The target was a bacterial ferredoxin.

Target sequence: MVKITFITNDNEKVTLEAESGSVMELAVNNNIQGIDGDCGGVCSCATCHVHVDPLFFDKIGEATEIEKDMLELDDNVNEYSRLSCQLQITDDLDGVVLTVAK

Starting minibinder sequence: NRILREHDRPFQKLKREFKGIVRQMKTVNRQIRFLENMLRSGKVSGKKARLIRAVLRELYKEKRELVIKLAAMFPIFVRMKRTREMLIELFN

In silico complex, binder last:
Amino acid sequence: MVKITFITNDNEKVTLEAESGSVMELAVNNNIQGIDGDCGGVCSCATCHVHVDPLFFDKIGEATEIEKDMLELDDNVNEYSRLSCQLQITDDLDGVVLTVAK
Amino acid sequence: NRILREHDRPFQKLKREFKGIVRQMKTVNRQIRFLENMLRSGKVSGKKARLIRAVLRELYKEKRELVIKLAAMFPIFVRMKRTREMLIELFN
């Protein structure tokens, strides 16, 4: 089980556990405010945008060029921005903190 | 350079349009979430619940249209961004 903590738009901390799937799927299935799974696999139109805790950023790898292109089309992008649909749940994410990008 | 500027104008216009649609999507999502939570609360029944479900049906239609539009626009944006990058390299 991998523990993932979301800091929501309301600044609430929600810790969830999962074994697999994408971080976006976990968030949507648990009604995390501000993360939406809009594209059904076509593209996550920046509505699943999160900021990754700097302590974990190097563990999860850098966004691909496609992901960076999509992130550019949202507001509040910074160097820790990722699309949660592109983050697969693995043991490398255990204990990660993700902030919903407003 | 004139060629870069002539490409950049439609690129920036497309980018602004795309960003606008993303914001509309976020707004629609907030509205859907709010109404779905009202129905899940169990505190709404009868005519009010039926009205909420009717509004949700329209919001789902709007969301589908926005998703389709974004999916169509994204490959165009990527292509134009790539061209812009190549023009910058050519003229540096």
């Amino acid at each position: 089980m991998v523990k993932i903590t979301f800091i929501t738009n309301d600044n609430e901390k929600v810790t969830l556990e999962a074994e697999s799937g994408s971080v976006m799927e976990l968030a949507v299935n648990n009604n995390i405010q501000g993360i939406d799974g809009d594209c059904g696999g076509v593209c996550s139109c920046a509505t699943c945008h999160v900021h990754v805790d700097p302590l974990f950023f190097d563990k999860i790898g850098e966004a691909t060029e496609i992901e960076k292109d999509m992130l550019e089309l949202d507001d509040n992008v910074n160097e820790y921005s990722r699309l949660s649909c592109q983050l697969q749940i693995t043991d490398d994410l255990d204990g990660v903190v993700l902030t919903v990008a407003k | 350079n004139r060629i870069l500027r002539e490409h950049d104008r439609p690129f920036q216009k497309l980018k602004r349009e795309f960003k606008g649609i993303v914001r509309q999507m976020k707004t629609v999502n907030r509205q859907i979430r709010f109404l779905e939570n009202m129905l899940r609360s169990g505190k709404v029944s009868g005519k009010k619940a039926r009205l909420i479900r009717a509004v949700l049906r329209e919001l789902y239609k709007e969301k589908r249209e926005l998703v389709i539009k974004l999916a169509a626009m994204f490959p165009i944006f990527v292509r134009m961004k790539r061209t812009r990058e190549m023009l910058i390299e050519l003229f540096n």

All structures and effects on binding described here came from computation, not from measurement.

## Step 1

Together, L70M, F77L and R82S were predicted to be damaging. The binder's Phe77 had rested against the target's Asp69 and Leu73, whereas the smaller leucine reached only Leu73, and binder Lys15 lost its salt bridge to target Glu72. Met70 kept the contact with target Cys45, and position 82 had no steady partner in either form. Thinner coverage of the target helix carrying Asp69 to Leu73 may explain the loss. The starting design remained the incumbent, the best so far.

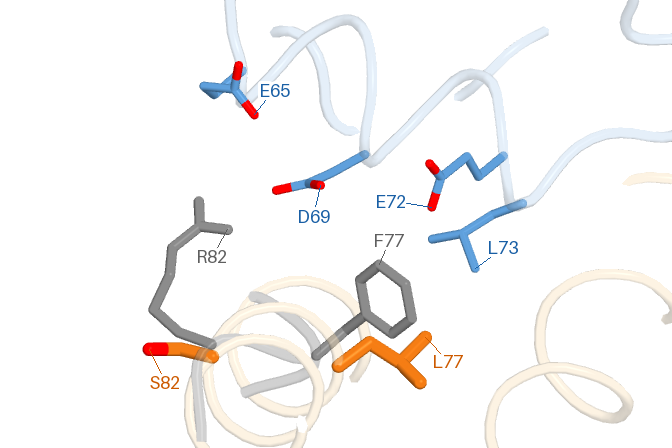
F77L and R82S near target Asp69, Glu72 and Leu73, with old side chains gray, new ones orange and target residues blue. Each close-up shows one of several predicted models, with close polar atoms joined by dashes; a bond that most other predictions lack is treated as absent in the text.

## Step 2

N29Y, F74D and V78Y gave a large predicted loss. The variant could not be placed reliably, so only the old contacts offered clues. Binder Asn29 had hydrogen-bonded to target Asp36 and Asp38, Val78 had touched target Asp69, and Phe74 had nestled among target Ile66, Asp69, Met70 and Leu73. Aspartate probably suited that greasy, acid-edged patch poorly.

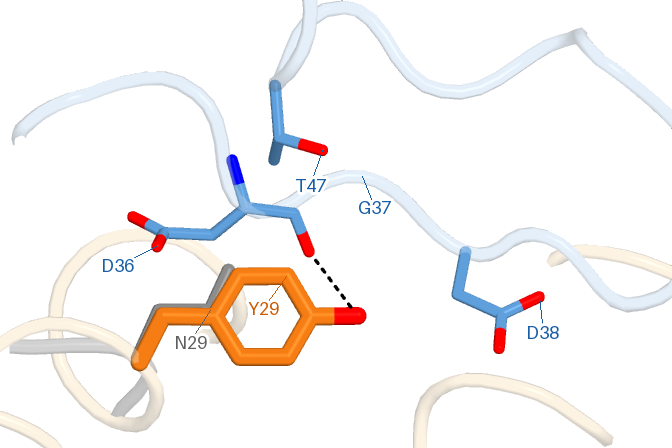
N29Y beside target Asp36, Asp38 and Thr47.

## Step 3

K19R, G20K, R23K and V67K were predicted to be tolerated, with essentially no change. Binder Arg19 added hydrogen bonds to the target backbone at Glu72 and Asp74, plus a salt bridge to Asp75. Lys23 still paired with target Asp75, Lys67 still lay against target Asp38, and Lys20 found no partner. Meanwhile, binder Met25 lost target Thr47. The extra polar contacts brought no net benefit, and the incumbent stayed.

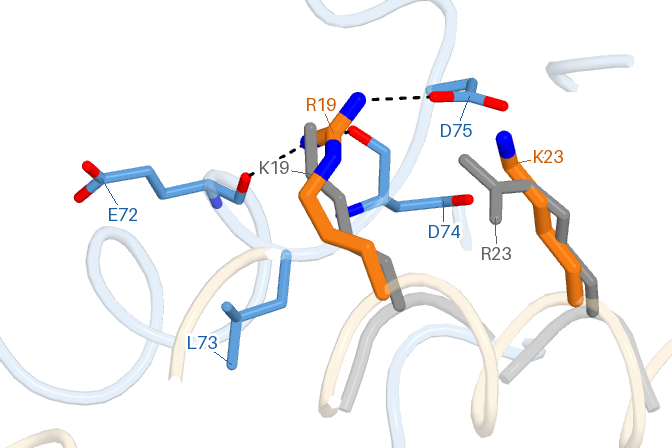
K19R and R23K with target Glu72, Leu73, Asp74 and Asp75.

## Step 4

With K15M, V22I and K26E, the design was expected to be a weaker binder and was set aside. Binder Lys15 and Lys26 had formed salt bridges to target Glu72 and Asp74, respectively. Both disappeared, and Glu26 put a negative charge beside that aspartate. Met15 and Ile22 each leaned on target Leu73, but this packing apparently could not repay the electrostatic cost.

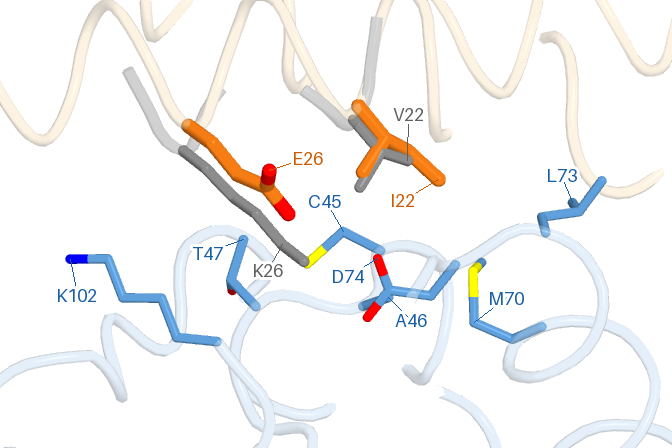
K26E and V22I near target Ala46, Leu73 and Asp74.

## Step 5

The combination of V22S, M25S, N37R and F77Y was predicted to be advantageous. Binder Ser25 traded methionine's contact with target Thr47 for a hydrogen bond to Asp38. Tyr77 left target Asp69 but kept Leu73 and hydrogen-bonded to Glu72. Ser22 and Arg37 only grazed the target. Hydroxyl groups donating to carboxylates offered a plausible explanation, though no edit was tested alone. All four entered the new incumbent.

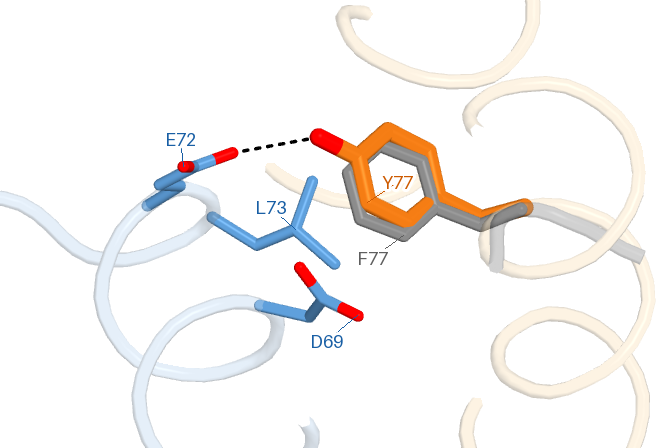
F77Y against target Asp69, Glu72 and Leu73.

## Step 6

R33F, L70Y and A71Q were predicted to destabilize the complex and were not kept. Binder Phe33 lay against target Asn31 and Gln33, without arginine's salt bridge to Asp36 or hydrogen bond to the Ile35 backbone. Tyr70 reached target Ser44 and Cys45, and Gln71 hydrogen-bonded to the same serine. The binder shifted, perhaps pushed by these larger side chains: its Ser22 gained a hydrogen bond to target Asp74, while its Ser25 lost the one to Asp38.

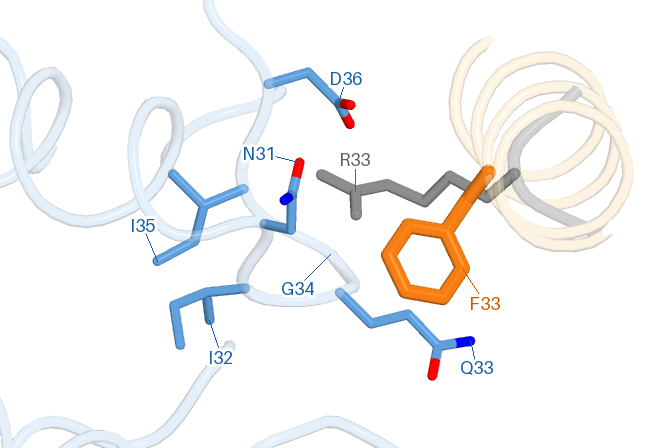
R33F beside target Asn31, Gln33, Ile35 and Asp36.

## Step 7

A variant carrying N29K, Y77N and V78K was expected to be a much weaker binder. No dependable model of its complex emerged. The edits removed binder Asn29, which had hydrogen-bonded to target Asp36 and Asp38, and the ring that had covered target Leu73. Adding positive charge near an acidic surface was apparently no substitute for those specific fits.

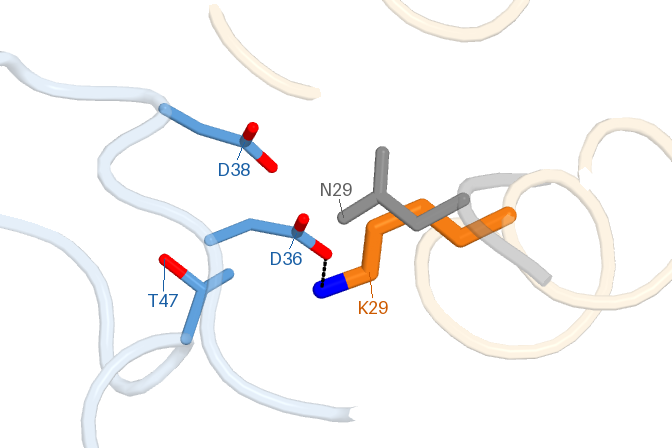
N29K with target Asp36, Asp38 and Thr47.

## Step 8

K19Y, K26R and V78Y were predicted to be severely damaging. Where this variant would sit was uncertain, leaving the cause unresolved. In the incumbent, Lys19 had touched target Leu73, Lys26 had paired with target Asp74, and Val78 had brushed target Ile66 and Asp69. Arginine preserved the charge at position 26, but all three replacements added bulk that may have been hard to accommodate.

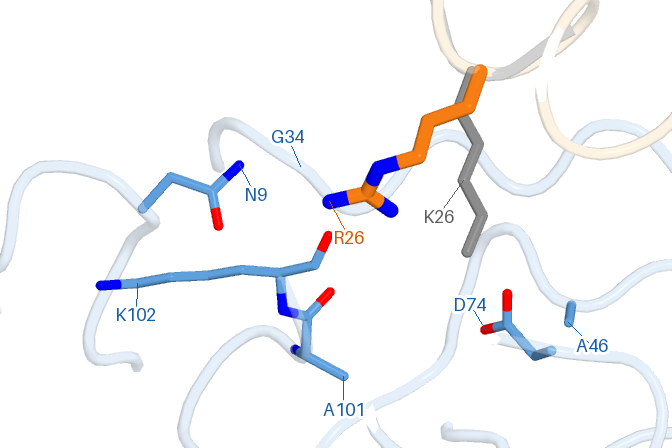
K26R near target Asp74, Ala101 and Lys102, with the variant laid onto the earlier design's pose.

## Step 9

R33W and Y77F produced a predicted gain, and both were carried forward. Binder Trp33 gave up arginine's links to target Ile35 and Asp36, but lay against Gln33 and hydrogen-bonded to the Asn31 backbone. An indole offers both a broad face and an NH donor, which may suit this loop. The restored Phe77 covered target Asp69, Glu72 and Leu73, and binder Lys15 regained its packing against Glu72. Either edit could have supplied the benefit.

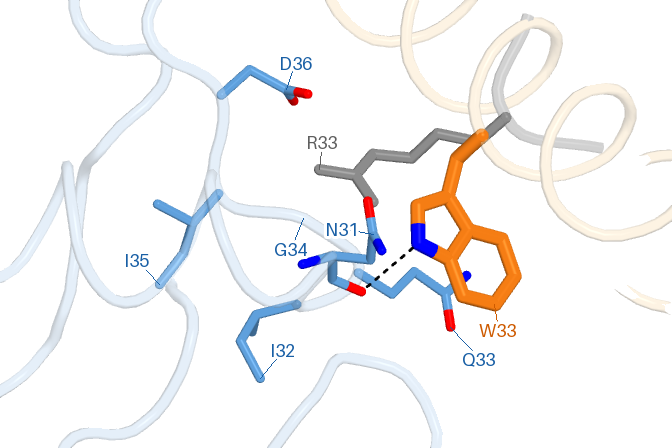
R33W alongside target Asn31, Gln33, Ile35 and Asp36.

## Step 10

For F18H, W33R and R50E, the result was a predicted loss. Binder His18 retained target Leu73 but lost phenylalanine's contact with Met70. Arg33 bonded to target Gln33 and Asp36 in place of tryptophan's packing and backbone hydrogen bond, while position 50 made no lasting contact. A salt bridge here may have been worth less than the indole's fit, although His18 confounded the comparison.

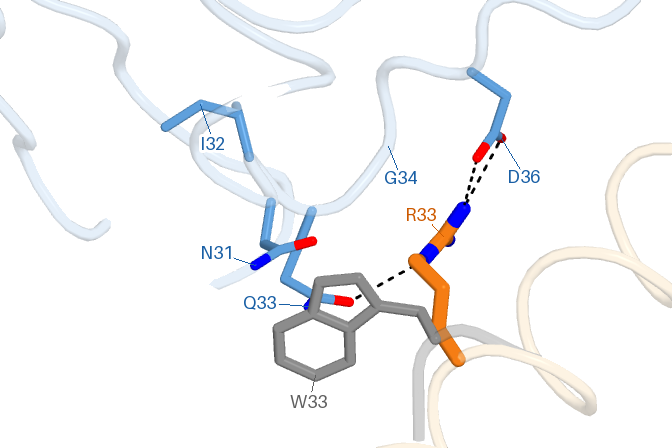
W33R near target Asn31, Gln33 and Asp36.

## Step 11

K15R, S22H, K26H and F74Y were predicted to destabilize the complex greatly. Binder Tyr74 touched target Ser44 and Met70, abandoning Ile66, Asp69 and Leu73, perhaps because its hydroxyl was awkward to bury. Target Glu72 lost its salt bridges to binder positions 15 and 81, and His26 offered target Asp74 a hydrogen bond instead of a charge pair. His22 made new contacts with target Cys45, Ala46 and Leu73, which seemingly could not compensate.

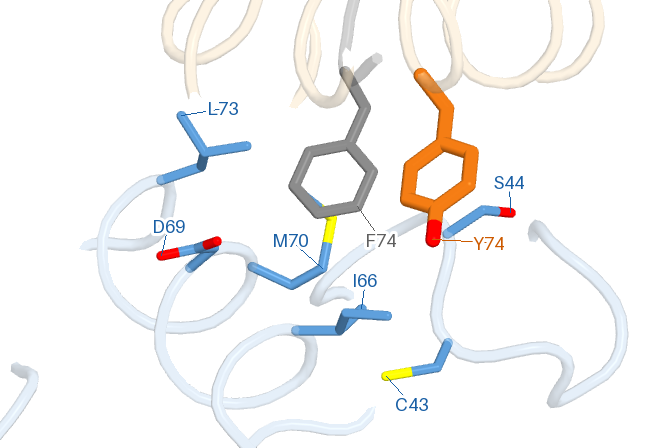
F74Y among target Ser44, Ile66, Asp69, Met70 and Leu73.

## Step 12

F18M, W33R and V67R yielded what was expected to be a far weaker binder. As in step 10, binder position 18 lost target Met70, and Arg33 paired with target Asp36 while the bond to Asn31 vanished. Arg67 added a hydrogen bond to the target's Asp38 backbone, and binder Lys15 slipped off target Leu73. Removing tryptophan may again have hurt, but the contacts did not explain the larger drop.

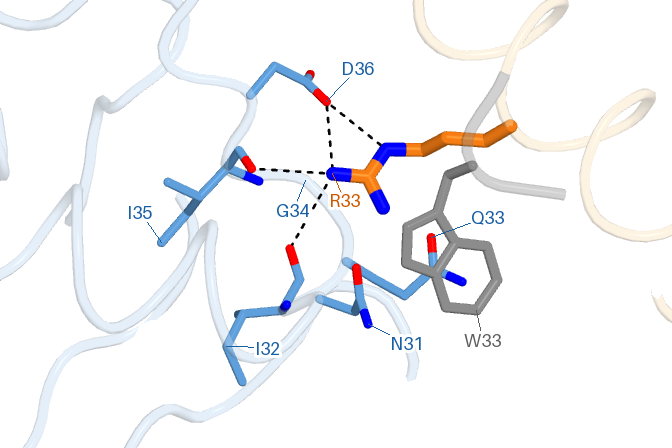
W33R with target Asn31, Gln33, Ile35 and Asp36.

## Step 13

The pair V78N and K81R brought a large predicted loss. The contacts gave little reason for it: binder Asn78 hydrogen-bonded to target Asp69, where valine had packed, and Arg81 kept the salt bridges to target Asp69 and Glu72. Polar groups must shed water to enter an interface, so the new hydrogen bond may have cost more than it returned.

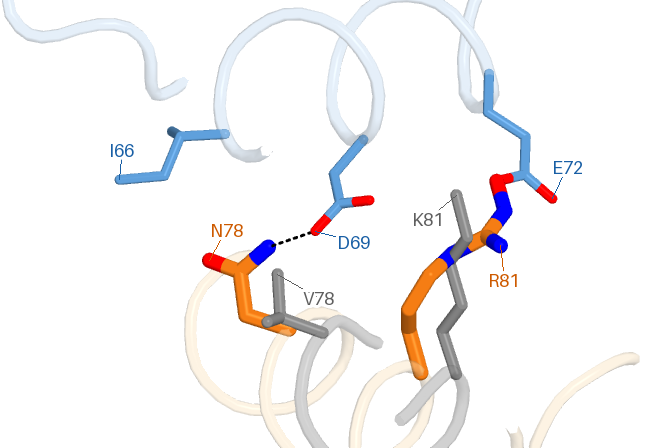
K81R and V78N facing target Ile66, Asp69 and Glu72.

## Step 14

S25Y, K26H, W33K and K63N were predicted to be highly damaging. Target Asp38 lost its salt bridge to binder Lys63, its hydrogen bonds from Ser25 and Asn29, and its contact with Val67. Binder Tyr25 and His26 both settled on target Thr47, the latter giving up the pairing with Asp74, and Lys33 merely skimmed target Asp36. Dismantling so much of the polar network probably drove the result.

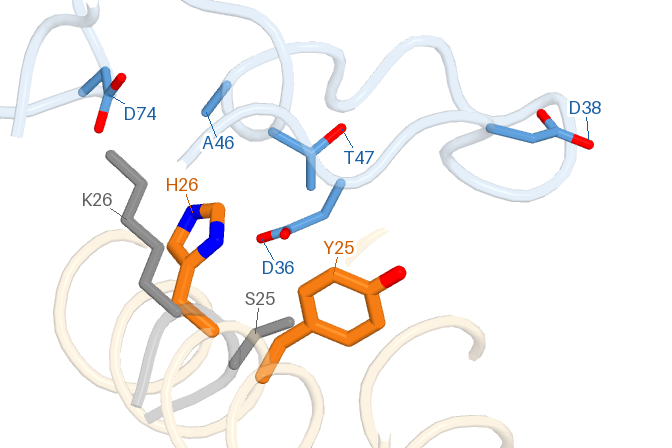
K26H and S25Y near target Asp38, Thr47 and Asp74.

## Step 15

With F18A, S22V and S25M, the design was expected to be a stronger binder, and it became the incumbent. The restored Val22 rested on target Leu73 and Asp74, while Met25 exchanged serine's hydrogen bond for packing across target Asp38, Cys45 and Thr47. Ala18 kept target Leu73 but lost Met70, suggesting that this contact was dispensable. Binder Lys19 also gained a salt bridge to target Asp75, and Leu70 reached target Cys45. The small alanine may have let its nonpolar neighbours seat better.

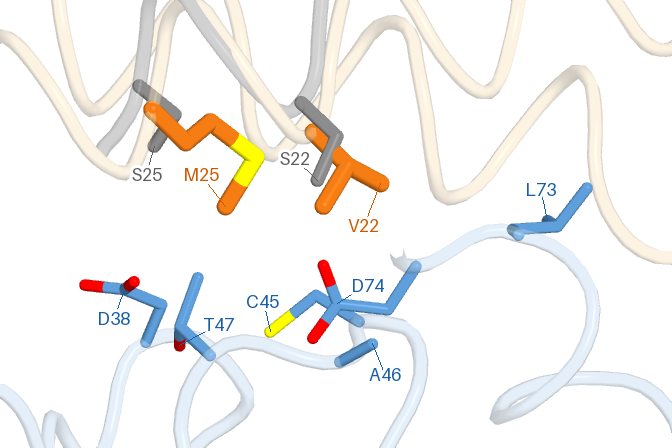
S25M and S22V with target Asp38, Cys45, Thr47, Leu73 and Asp74.

## Step 16

R23M and F74S were predicted to destabilize the complex. Binder Met23 could not maintain arginine's salt bridge to target Asp75. Ser74 touched only Met70 of the target patch that phenylalanine had filled, and binder Lys15 and Phe77 stopped packing against target Glu72. The missing charge and the missing ring could both have contributed.

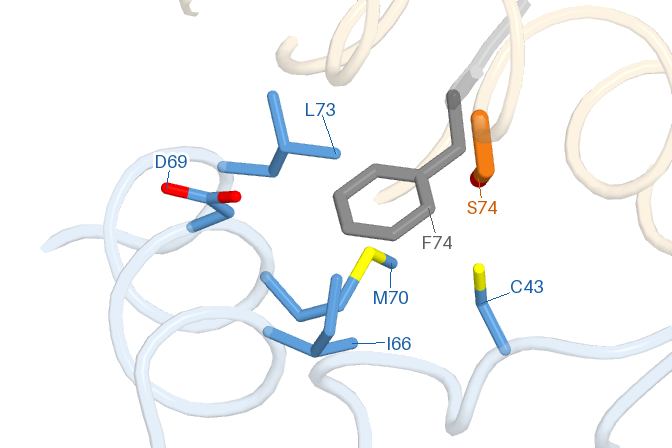
F74S opposite target Ile66, Asp69, Met70 and Leu73.

## Step 17

A71T, V78F, K81H and R82K amounted to a predicted loss. Binder Lys81 had formed salt bridges to target Asp69 and Glu72, and Arg82 had also paired with Asp69. His81 instead hydrogen-bonded to that aspartate and touched target Glu65 and Ile66, while Lys82 and Thr71 had no steady partners. Phe78 moved onto target Ile66, which binder Phe74 lost. A new salt bridge from binder Lys15 to target Asp69 apparently did not offset the rearrangement.

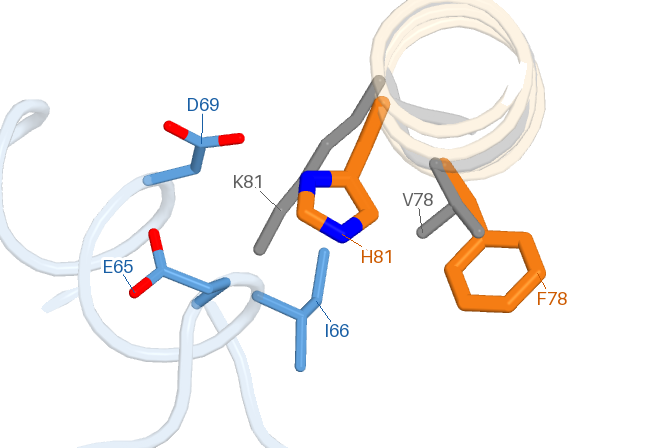
K81H and V78F near target Glu65, Ile66 and Asp69, with the old binder laid onto the new pose.

## Step 18

K19R, W33L and V78I were predicted to be damaging. Binder Arg19 made the same contacts as in the tolerated step 3, although this time position 23 lost its salt bridge to target Asp75. Ile78 preserved the contact with target Asp69. Leu33 still met target Gln33, but its side chain had no donor for the Asn31 backbone. Those two missing polar links were plausible causes.

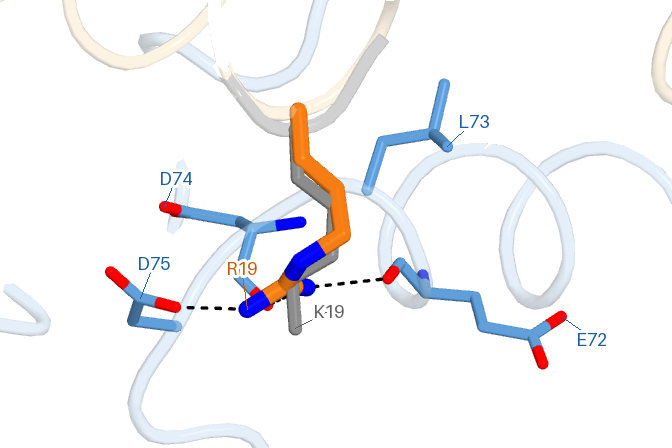
K19R beside target Glu72, Leu73, Asp74 and Asp75.

## Step 19

After F34D, L70K and E85R, the variant was expected to be a weaker binder. Binder Asp34 lost phenylalanine's faint contact with target Gln33, Lys70 stayed on target Cys45, and Arg85 gained a salt bridge to target Asp69. Binder Lys26 also reached the backbone of target Lys102. However, the unedited Phe74 came away from target Ile66 and Asp69, which may have outweighed the added bonds.

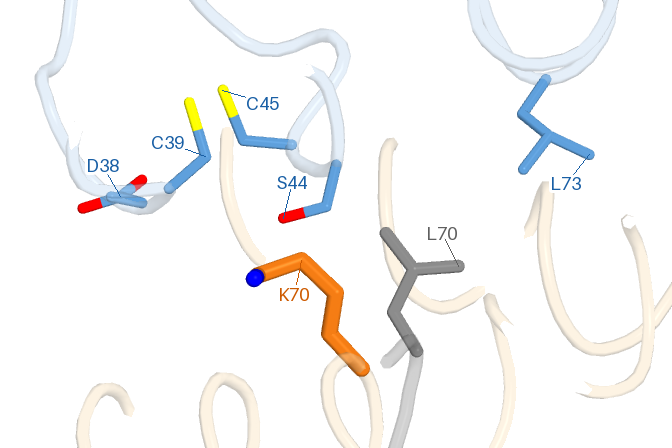
L70K near target Asp38, Ser44 and Cys45.

## The design carried forward

The incumbent from step 15 was the best overall and was predicted to bind far more strongly than the start. Because positions 22, 25 and 77 had reverted, it differed only by F18A, R33W and N37R.

Final sequence: NRILREHDRPFQKLKREAKGIVRQMKTVNRQIWFLERMLRSGKVSGKKARLIRAVLRELYKEKRELVIKLAAMFPIFVRMKRTREMLIELFN

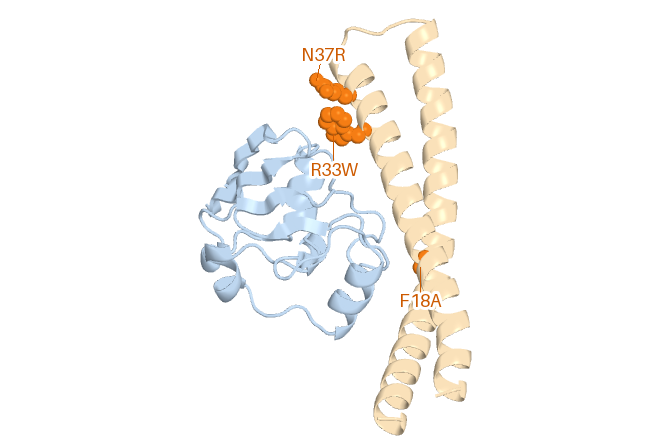
The whole final complex, with the target pale blue, the binder pale orange and side chains that differ from the start as orange spheres.

The predictions favored nonpolar cover for the target's Ile66, Met70 and Leu73, led by binder Phe74 and an aromatic ring at 77, with compact Ala18, Val22 and Val78 around them. Binder Met25 and Leu70 extended that packing to target Cys45. At binder position 33, they favored tryptophan, which could both lie on target Gln33 and donate to the Asn31 backbone.

Around this packing, they favored a well-placed donor or positive charge for each of the site's main acids. Binder Asn29 served target Asp36 and Asp38, with Lys63 also pairing with the latter. Binder Lys26 met target Asp74, binder Lys19 and Arg23 met target Asp75, and binder Lys15, Lys81 and Arg82 between them engaged target Asp69 and Glu72.

They disfavored variants that put a polar group at binder position 74, replaced Val78 or Asn29, stripped away the charge pairs, or set an acid against target Asp74. Extra hydrogen bonds and salt bridges were no guarantee of a predicted gain. Since every step combined several edits, these preferences were inferred from recurring patterns rather than from isolated effects.